# Side-chain replacements in a minibinder against a bacterial peroxiredoxin

A protein surface that mixes charges, exposed backbone and small nonpolar patches poses a chemical problem: a binder must displace water from it while compensating the polar groups it buries. The site considered here, on a bacterial thioredoxin-dependent peroxiredoxin, is such a surface. All structures and binding effects below are computed estimates, untested by experiment.

The target sequence is: MLNIGDTAPDFELLTDTGEPLKLSDLRGRRVILFFYPRADTPGCTKQACGFRDRFPRIETANAAVIGLSPDAPKDLAKWKAKESLPYTLVSDPDHQVAEAYGAWGEKQSYGKTYTGILRGHAVIGPDGTLEDLRTRISPDESVELAVAFLEGK

The starting binder, of 70 residues, is: GPPPSPSERAEELLEIIEDLMEKYPDNEEIQAMLQEAQELAENMKKKKANKQQEIELYDFVDDVYALARQ

Backbone model:
Amino acid sequence: MLNIGDTAPDFELLTDTGEPLKLSDLRGRRVILFFYPRADTPGCTKQACGFRDRFPRIETANAAVIGLSPDAPKDLAKWKAKESLPYTLVSDPDHQVAEAYGAWGEKQSYGKTYTGILRGHAVIGPDGTLEDLRTRISPDESVELAVAFLEGK
Amino acid sequence: GPPPSPSERAEELLEIIEDLMEKYPDNEEIQAMLQEAQELAENMKKKKANKQQEIELYDFVDDVYALARQ
């Protein structure tokens, strides 16, 4: 079970450019890692654009933003360009990283139950320590809570 | 700025749903799903928003959009 204060699960995933990104290479900077079910859908776009619109505040806090979903790198690149996202998106096609963060599980959609990405985010400190973890939250809540947590540091 | 209120969030969802209904006017199955989503969003606007219902509605709208664009 992953707890606040643990070392955040490391990963190496392909980015929207097709290049690898290793989380542990970002030591020295705080990271907002946000989880979303599927690129280029309205709810996910609201979350991603919320982080985009607050990006100057995030940069002032010397933090990075990484968006994580099962989408393929080419689809991430298209979405990033379409929405002018100023940060990196990473591809987790087998949901292993999302699962390590507890962002994979049972969801409900009026009348149906299925398994998928649990929208939310983690905040990872400059030393790689998990500082915050929120799952099963709305797009606006994720942006609000992540940025507020960051600015409280 | 400040986070949107429950009423503002319901209105934003309604705008999304209405835009999608306009985009896929000839797809009968998608229209039916969007009409259901619209009714749920209108109920959120009339009643105090339940956070769980909002979360599920965003997921539903995302799923309908993903289906419609295939």
């Amino acid at each position: 079970m992953l707890n606040i204060g643990d070392t955040a699960p490391d990963f190496e995933l392909l980015t929207d450019t097709g290049e690898p990104l290793k989380l542990s290479d970002l030591r020295g900077r705080r990271v907002i890692l946000f989880f979303y079910p599927r690129a280029d859908t309205p709810g996910c776009t609201k979350q991603a654009c919320g982080f985009r619109d607050r990006f100057p505040r995030i940069e002032t806090a010397n933090a990075a933003v990484i968006g994580l979903s099962p989408d393929a790198p080419k689809d991430l690149a298209k979405w990033k360009a379409k929405e002018s996202l100023p940060y990196t998106l990473v591809s987790d096609p087998d949901h292993q990283v999302a699962e390590a963060y507890g962002a994979w599980g049972e969801k409900q959609s009026y009348g149906k139950t299925y398994t998928g990405i649990l929208r939310g985010h983690a905040v990872i400190g400059p030393d790689g320590t998990l500082e915050d973890l929120r799952t099963r939250i709305s797009p606006d809540e994720s942006v609000e809570l992540a940025v507020a947590f960051l600015e409280g540091k | 700025g400040p986070p949107p209120s429950p009423s503002e969030r319901a209105e934003e969802l309604l705008e999304i749903i209405e835009d999608l209904m306009e985009k896929y006017p000839d797809n009968e199955e998608i229209q039916a799903m969007l009409q259901e989503a619209q009714e749920l969003a209108e109920n959120m606007k009339k009643k105090k928003a339940n956070k769980q219902q909002e979360i599920e509605l965003y997921d539903f709208v995302d799923d309908v959009y993903a289906l419609a664009r295939q």

The binder meets the target mainly through its third helix. Each candidate is made from the running best, initially the starting design. Target residues are always identified as such, and all others belong to the binder.

1. E12L is predicted to leave the binder's hold on the target much looser. The helix 1 glutamate forms a salt bridge with target K46, whereas leucine finds no steady partner. The bridge apparently outweighs any repulsion from nearby target D140.

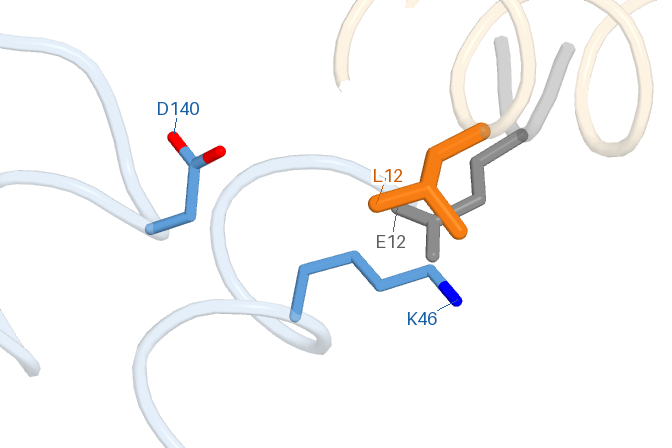
E12L beside target K46 and D140, with the old side chain gray, the new one orange and target residues blue. The close-ups each come from a single predicted structure, whose polar contacts are dashed; a bond that most other predictions lack is treated as absent in the text.

2. Modeling suggests that I55A+E56D+V61R+R69K costs the binder much of its affinity. The original helix 3 residues contact, respectively, target I137 and S138, target Q108 and Y110, target P42, and target A39 and D40. The candidate cannot be placed reliably on the target, and no single replacement can be blamed.

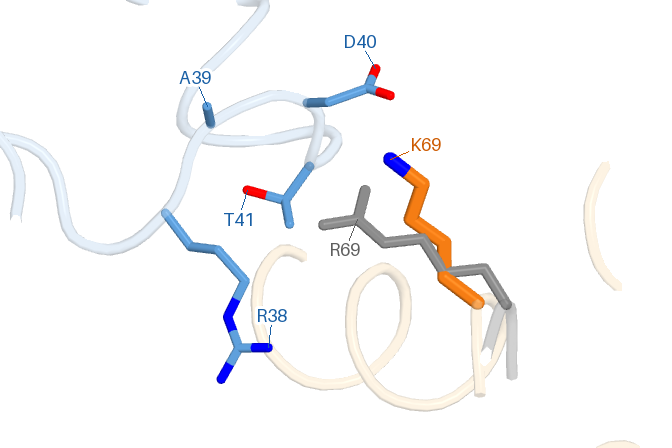
R69K near target R38, A39, D40 and T41, with the candidate laid onto the earlier design's pose.

3. The L57F candidate is expected to engage the target far less strongly than the running best. The helix 3 leucine only grazes target Y110, and phenylalanine makes no lasting contact. D62 gains a hydrogen bond to target T41, but E56 leaves target Y110, so the bulkier ring may disturb how the helix sits.

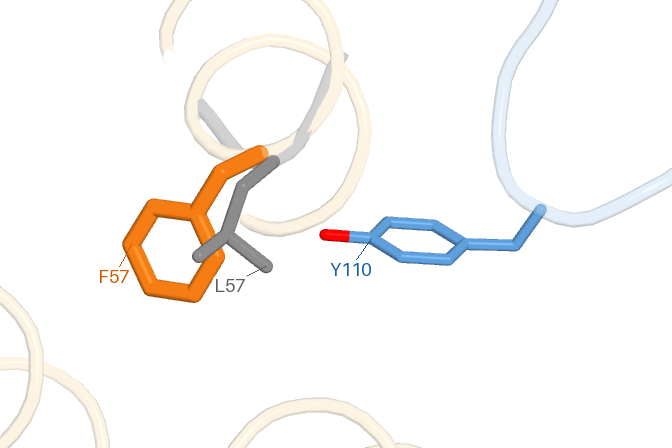
L57F beside target Y110.

4. With P3L, predicted binding improves. In the N-terminal loop, proline rests against target E144, while leucine also reaches target D140, plausibly covering more of these side chains' nonpolar stems. Among other shifts, M33 takes over from L40 on target Y110, and D63 gains a hydrogen bond to target S109. P3L is carried forward.

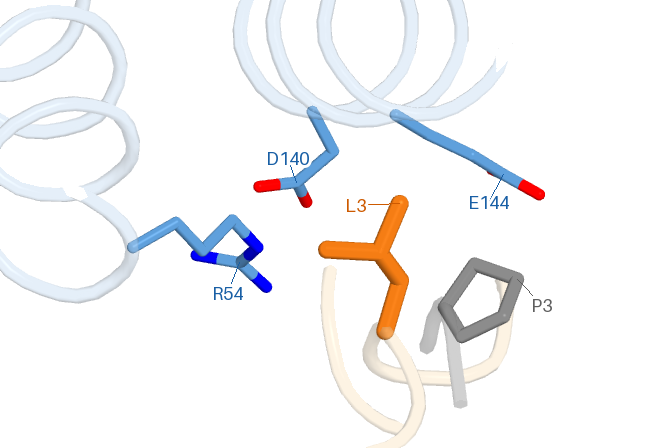
P3L with target R54, D140 and E144.

5. E56M+D59I+D62E+Y65R greatly loosens the modeled hold. In the running best, D59 pairs with target K107 and R119, D62 binds target R119 and nearby backbone, Y65 lies against target T41 and P42, and E56 brushes target Q108. No dependable pose emerges after these helix 3 replacements, and their effects cannot be separated.

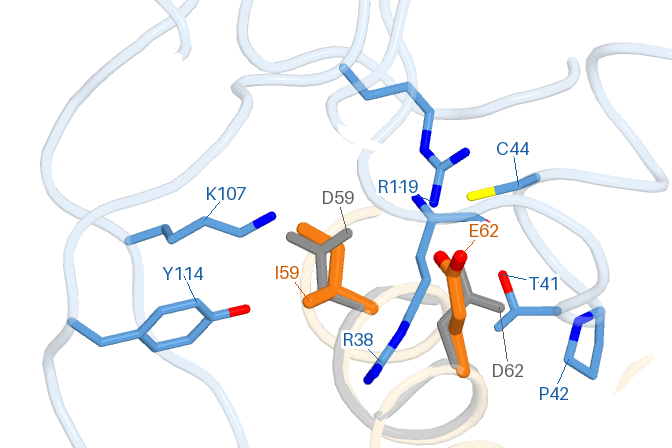
D62E and D59I laid onto the earlier pose, near target T41, C44, K107 and R119.

6. Modeling suggests that the binder loses affinity upon Y58F. This helix 3 ring still meets target S138 and P139, but without its hydroxyl it no longer contacts target K46. R9 also stops packing against target D140, as does V61 against target P42, suggesting that tyrosine helps seat the surrounding interface.

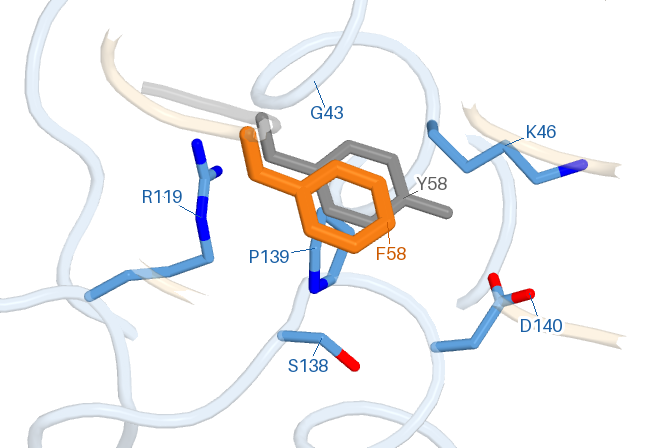
Y58F among target G43, K46, S138 and P139.

7. The D62L candidate is predicted to engage the target far more weakly. The helix 3 aspartate accepts hydrogen bonds from the backbone of target G43 and C44 and forms a salt bridge with target R119. Leucine is similar in shape but can do neither, which probably explains why no reliable pose is found.

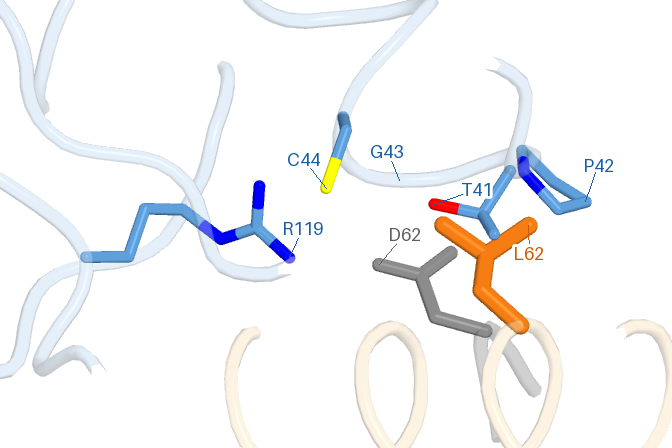
D62L laid onto the earlier pose, beside target G43, C44 and R119.

8. With F60V, computed binding is essentially unaffected. This helix 3 position trades contact with target Y110 for target S109, while Y58 gains target G43 and D59 loses its bridge to target R119. The aromatic ring appears dispensable, but the replacement is not kept.

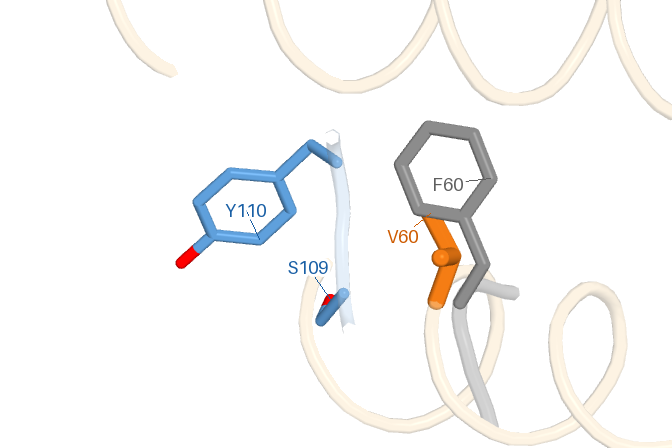
F60V beside target S109 and Y110.

9. R69N leaves the predicted hold looser. At the end of helix 3, arginine donates hydrogen bonds to the backbone of target A39 and D40 and pairs with the latter's carboxylate, despite the like charge of target R38. Asparagine keeps none of these contacts, presumably for want of reach and charge.

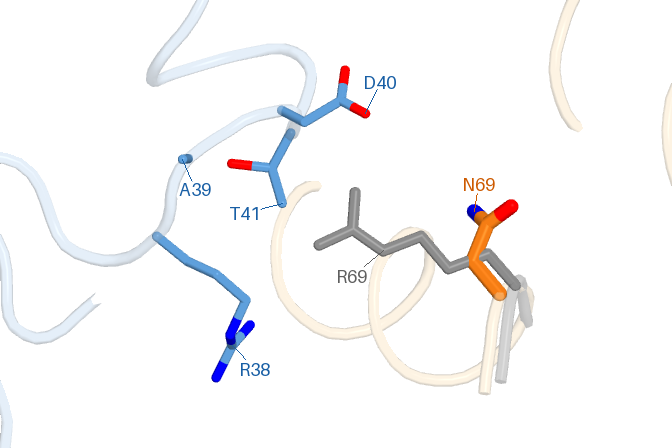
R69N with target R38, A39, D40 and T41.

10. Modeling indicates a large loss of affinity upon D63K. The helix 3 aspartate forms hydrogen bonds with target S109 and Y114, whereas lysine merely skims the tyrosine, and M33 also leaves target Y110. These target residues seem to suit a short acceptor better than a long cation.

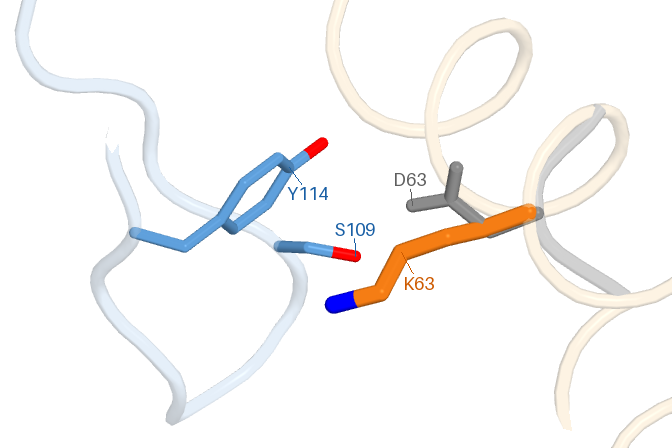
D63K beside target S109 and Y114.

11. The D62S candidate is expected to bind far less strongly than the running best, and its placement on the target is uncertain. Serine is polar, but probably too short to reach the backbone of target G43 and C44, and it has no charge to pair with target R119. Polarity alone appears insufficient here.

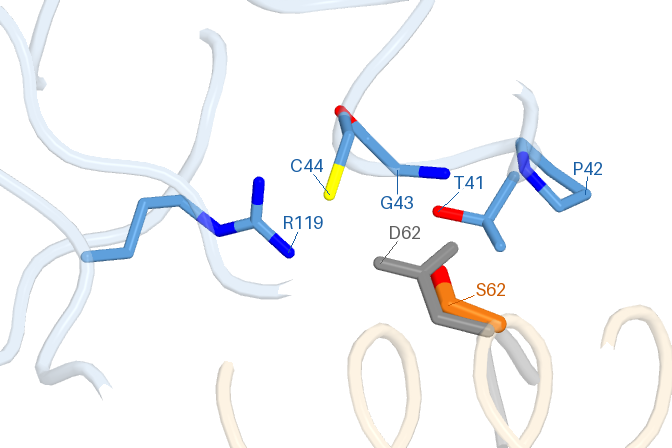
D62S laid onto the earlier pose, near target G43, C44 and R119.

12. In the case of F60M, modeled binding improves. Methionine retains the packing against target Y110 that valine lacks, and adds a backbone hydrogen bond to that residue. Its flexibility may let helix 3 settle more favorably: E54 and Y58 gain contacts with target S138 and G43, respectively, although D59 loses its bridge to target R119. F60M joins P3L in the running best.

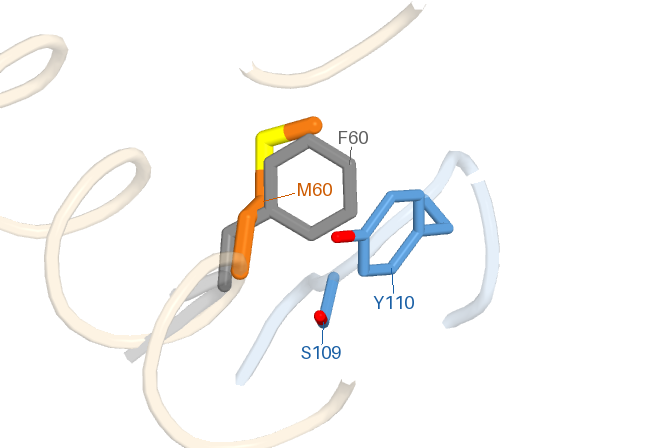
F60M beside target S109 and Y110.

13. I16L+K45I+Q52R+I55V tightens the predicted hold. In helix 1, leucine lies against target P42 as isoleucine does, and in helix 3, valine keeps target I137 and adds target S138. Positions 45 and 52 have no steady target contact before or after. Better packing at position 55 is plausible but not isolated, and all four replacements are carried forward.

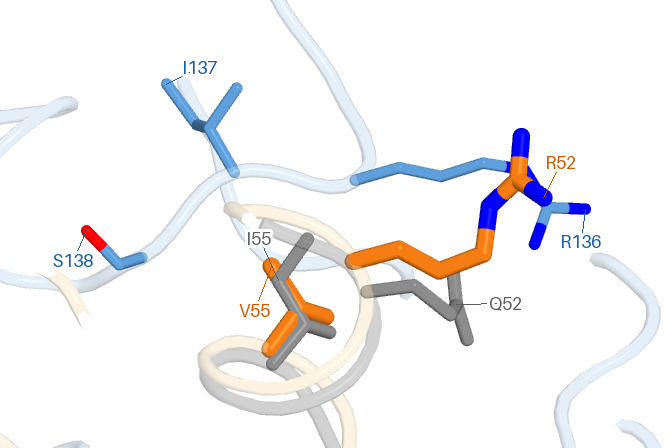
I55V and Q52R with target R136, I137 and S138.

14. Modeling suggests that the binder roughly retains its affinity upon P2N. Neither residue at this N-terminal loop position makes a lasting target contact, and the running best stands.

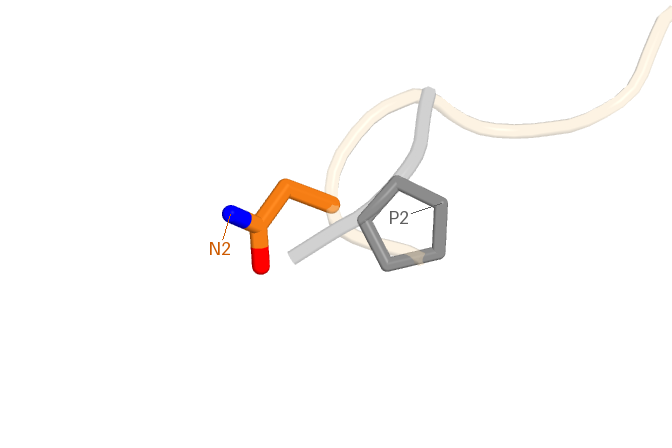
P2N, with no target residue close enough to draw.

15. The A32E candidate is predicted to engage the target about as strongly as the running best. This helix 2 position lies outside the interface, so the added charge has no target partner. Alanine stays.

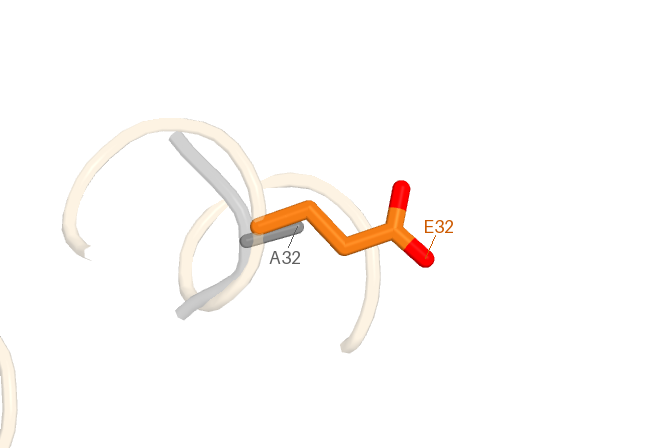
A32E, with no target residue within drawing range.

16. With Y58R, computed binding suffers. Arginine keeps target G43 and P139 but loses target S138, and it brings a positive charge near target K46, where repulsion is likely. As with Y58F, V61 leaves target P42, again suggesting that tyrosine helps seat the helix.

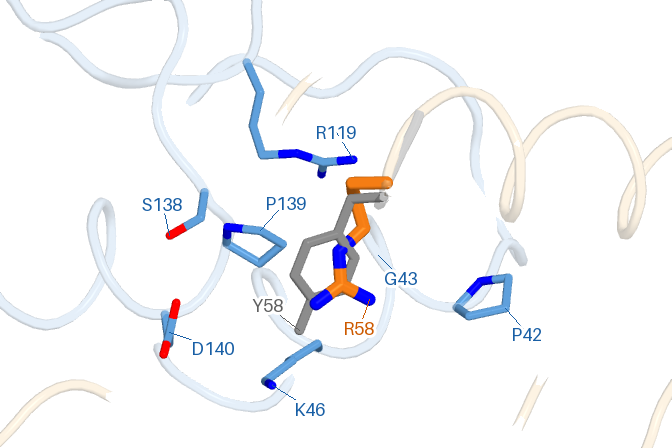
Y58R among target P42, G43, K46, S138 and P139.

17. L20Q leaves the modeled hold about as it was and is not kept. Neither helix 1 side chain contacts the target steadily. Y65 loses target T41 and R69 loses its salt bridge with target D40, and the contacts do not explain why this costs so little.

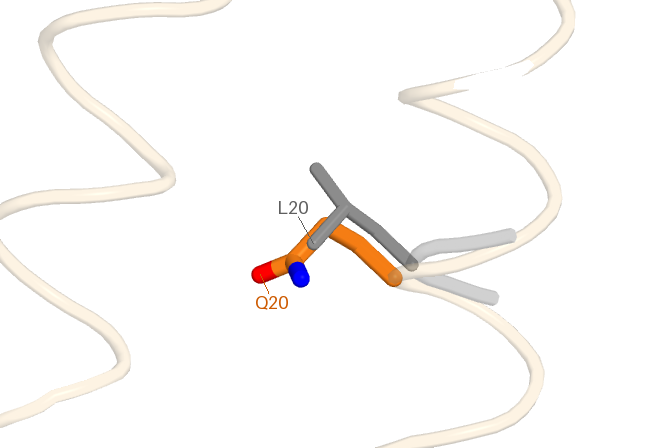
L20Q, with no target residue near enough to show.

18. Modeling indicates little change in affinity upon K47N. Neither lysine nor asparagine engages the target from this loop before helix 3, and the running best is unchanged.

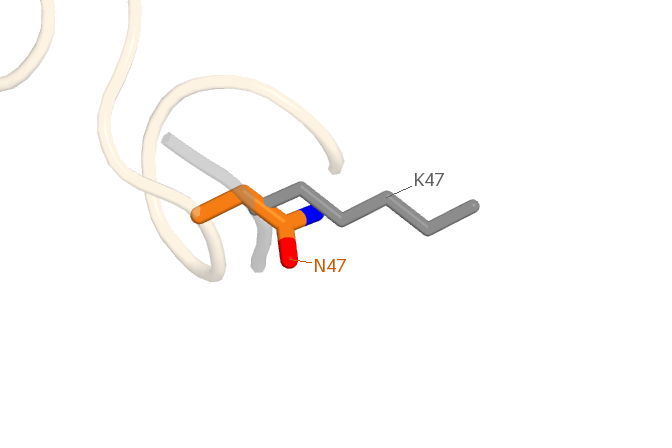
K47N, with no target residue close enough to appear.

19. The E56I candidate is expected to bind about as strongly as the running best. The helix 3 glutamate only brushes target Q108, and isoleucine makes no steady contact, so little seems to be at stake. Glutamate is retained.

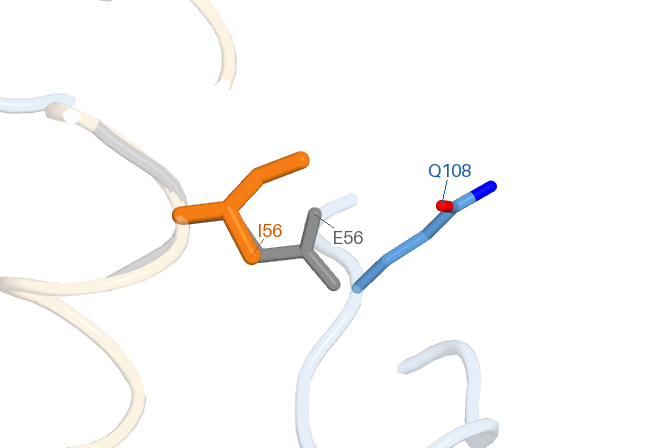
E56I beside target Q108.

The best design overall is candidate 13, which carries P3L+I16L+K45I+Q52R+I55V+F60M and is predicted to bind far better than the start, with a confidently modeled interface.

Its sequence is: GPLPSPSERAEELLELIEDLMEKYPDNEEIQAMLQEAQELAENMIKKKANKRQEVELYDMVDDVYALARQ

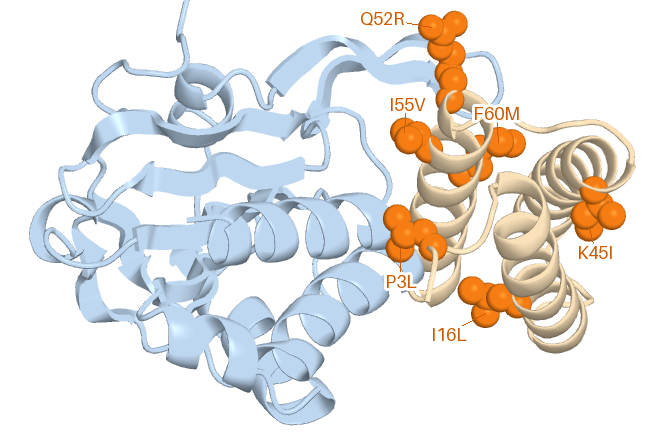
The final complex, with the target pale blue, the binder pale orange and side chains that differ from the start as orange spheres.

The predictions favor a binder whose third helix places polar groups precisely. They call for aspartate at position 62, facing the backbone of target G43 and the charge of target R119, and for aspartate at 63, facing target S109 and Y114. They also favor arginine at 69 for target A39 and D40, tyrosine at 58 against target S138 and P139, and, from helix 1, glutamate at 12 for target K46.

Around these anchors, the models prefer aliphatic or flexible packing: leucine at position 3 against target D140 and E144, and methionine at 60 against target Y110. Leucine at 16 and valine at 55 are supported only as part of a group. The replacements tried singly at 2, 20, 32, 47 and 56 make little predicted difference. The predictions disfavor removing the carboxylate at 12 or 62, placing a cation at 58 or 63, dropping the hydroxyl at 58, using a short neutral residue at 69, and introducing a bulky ring at 57.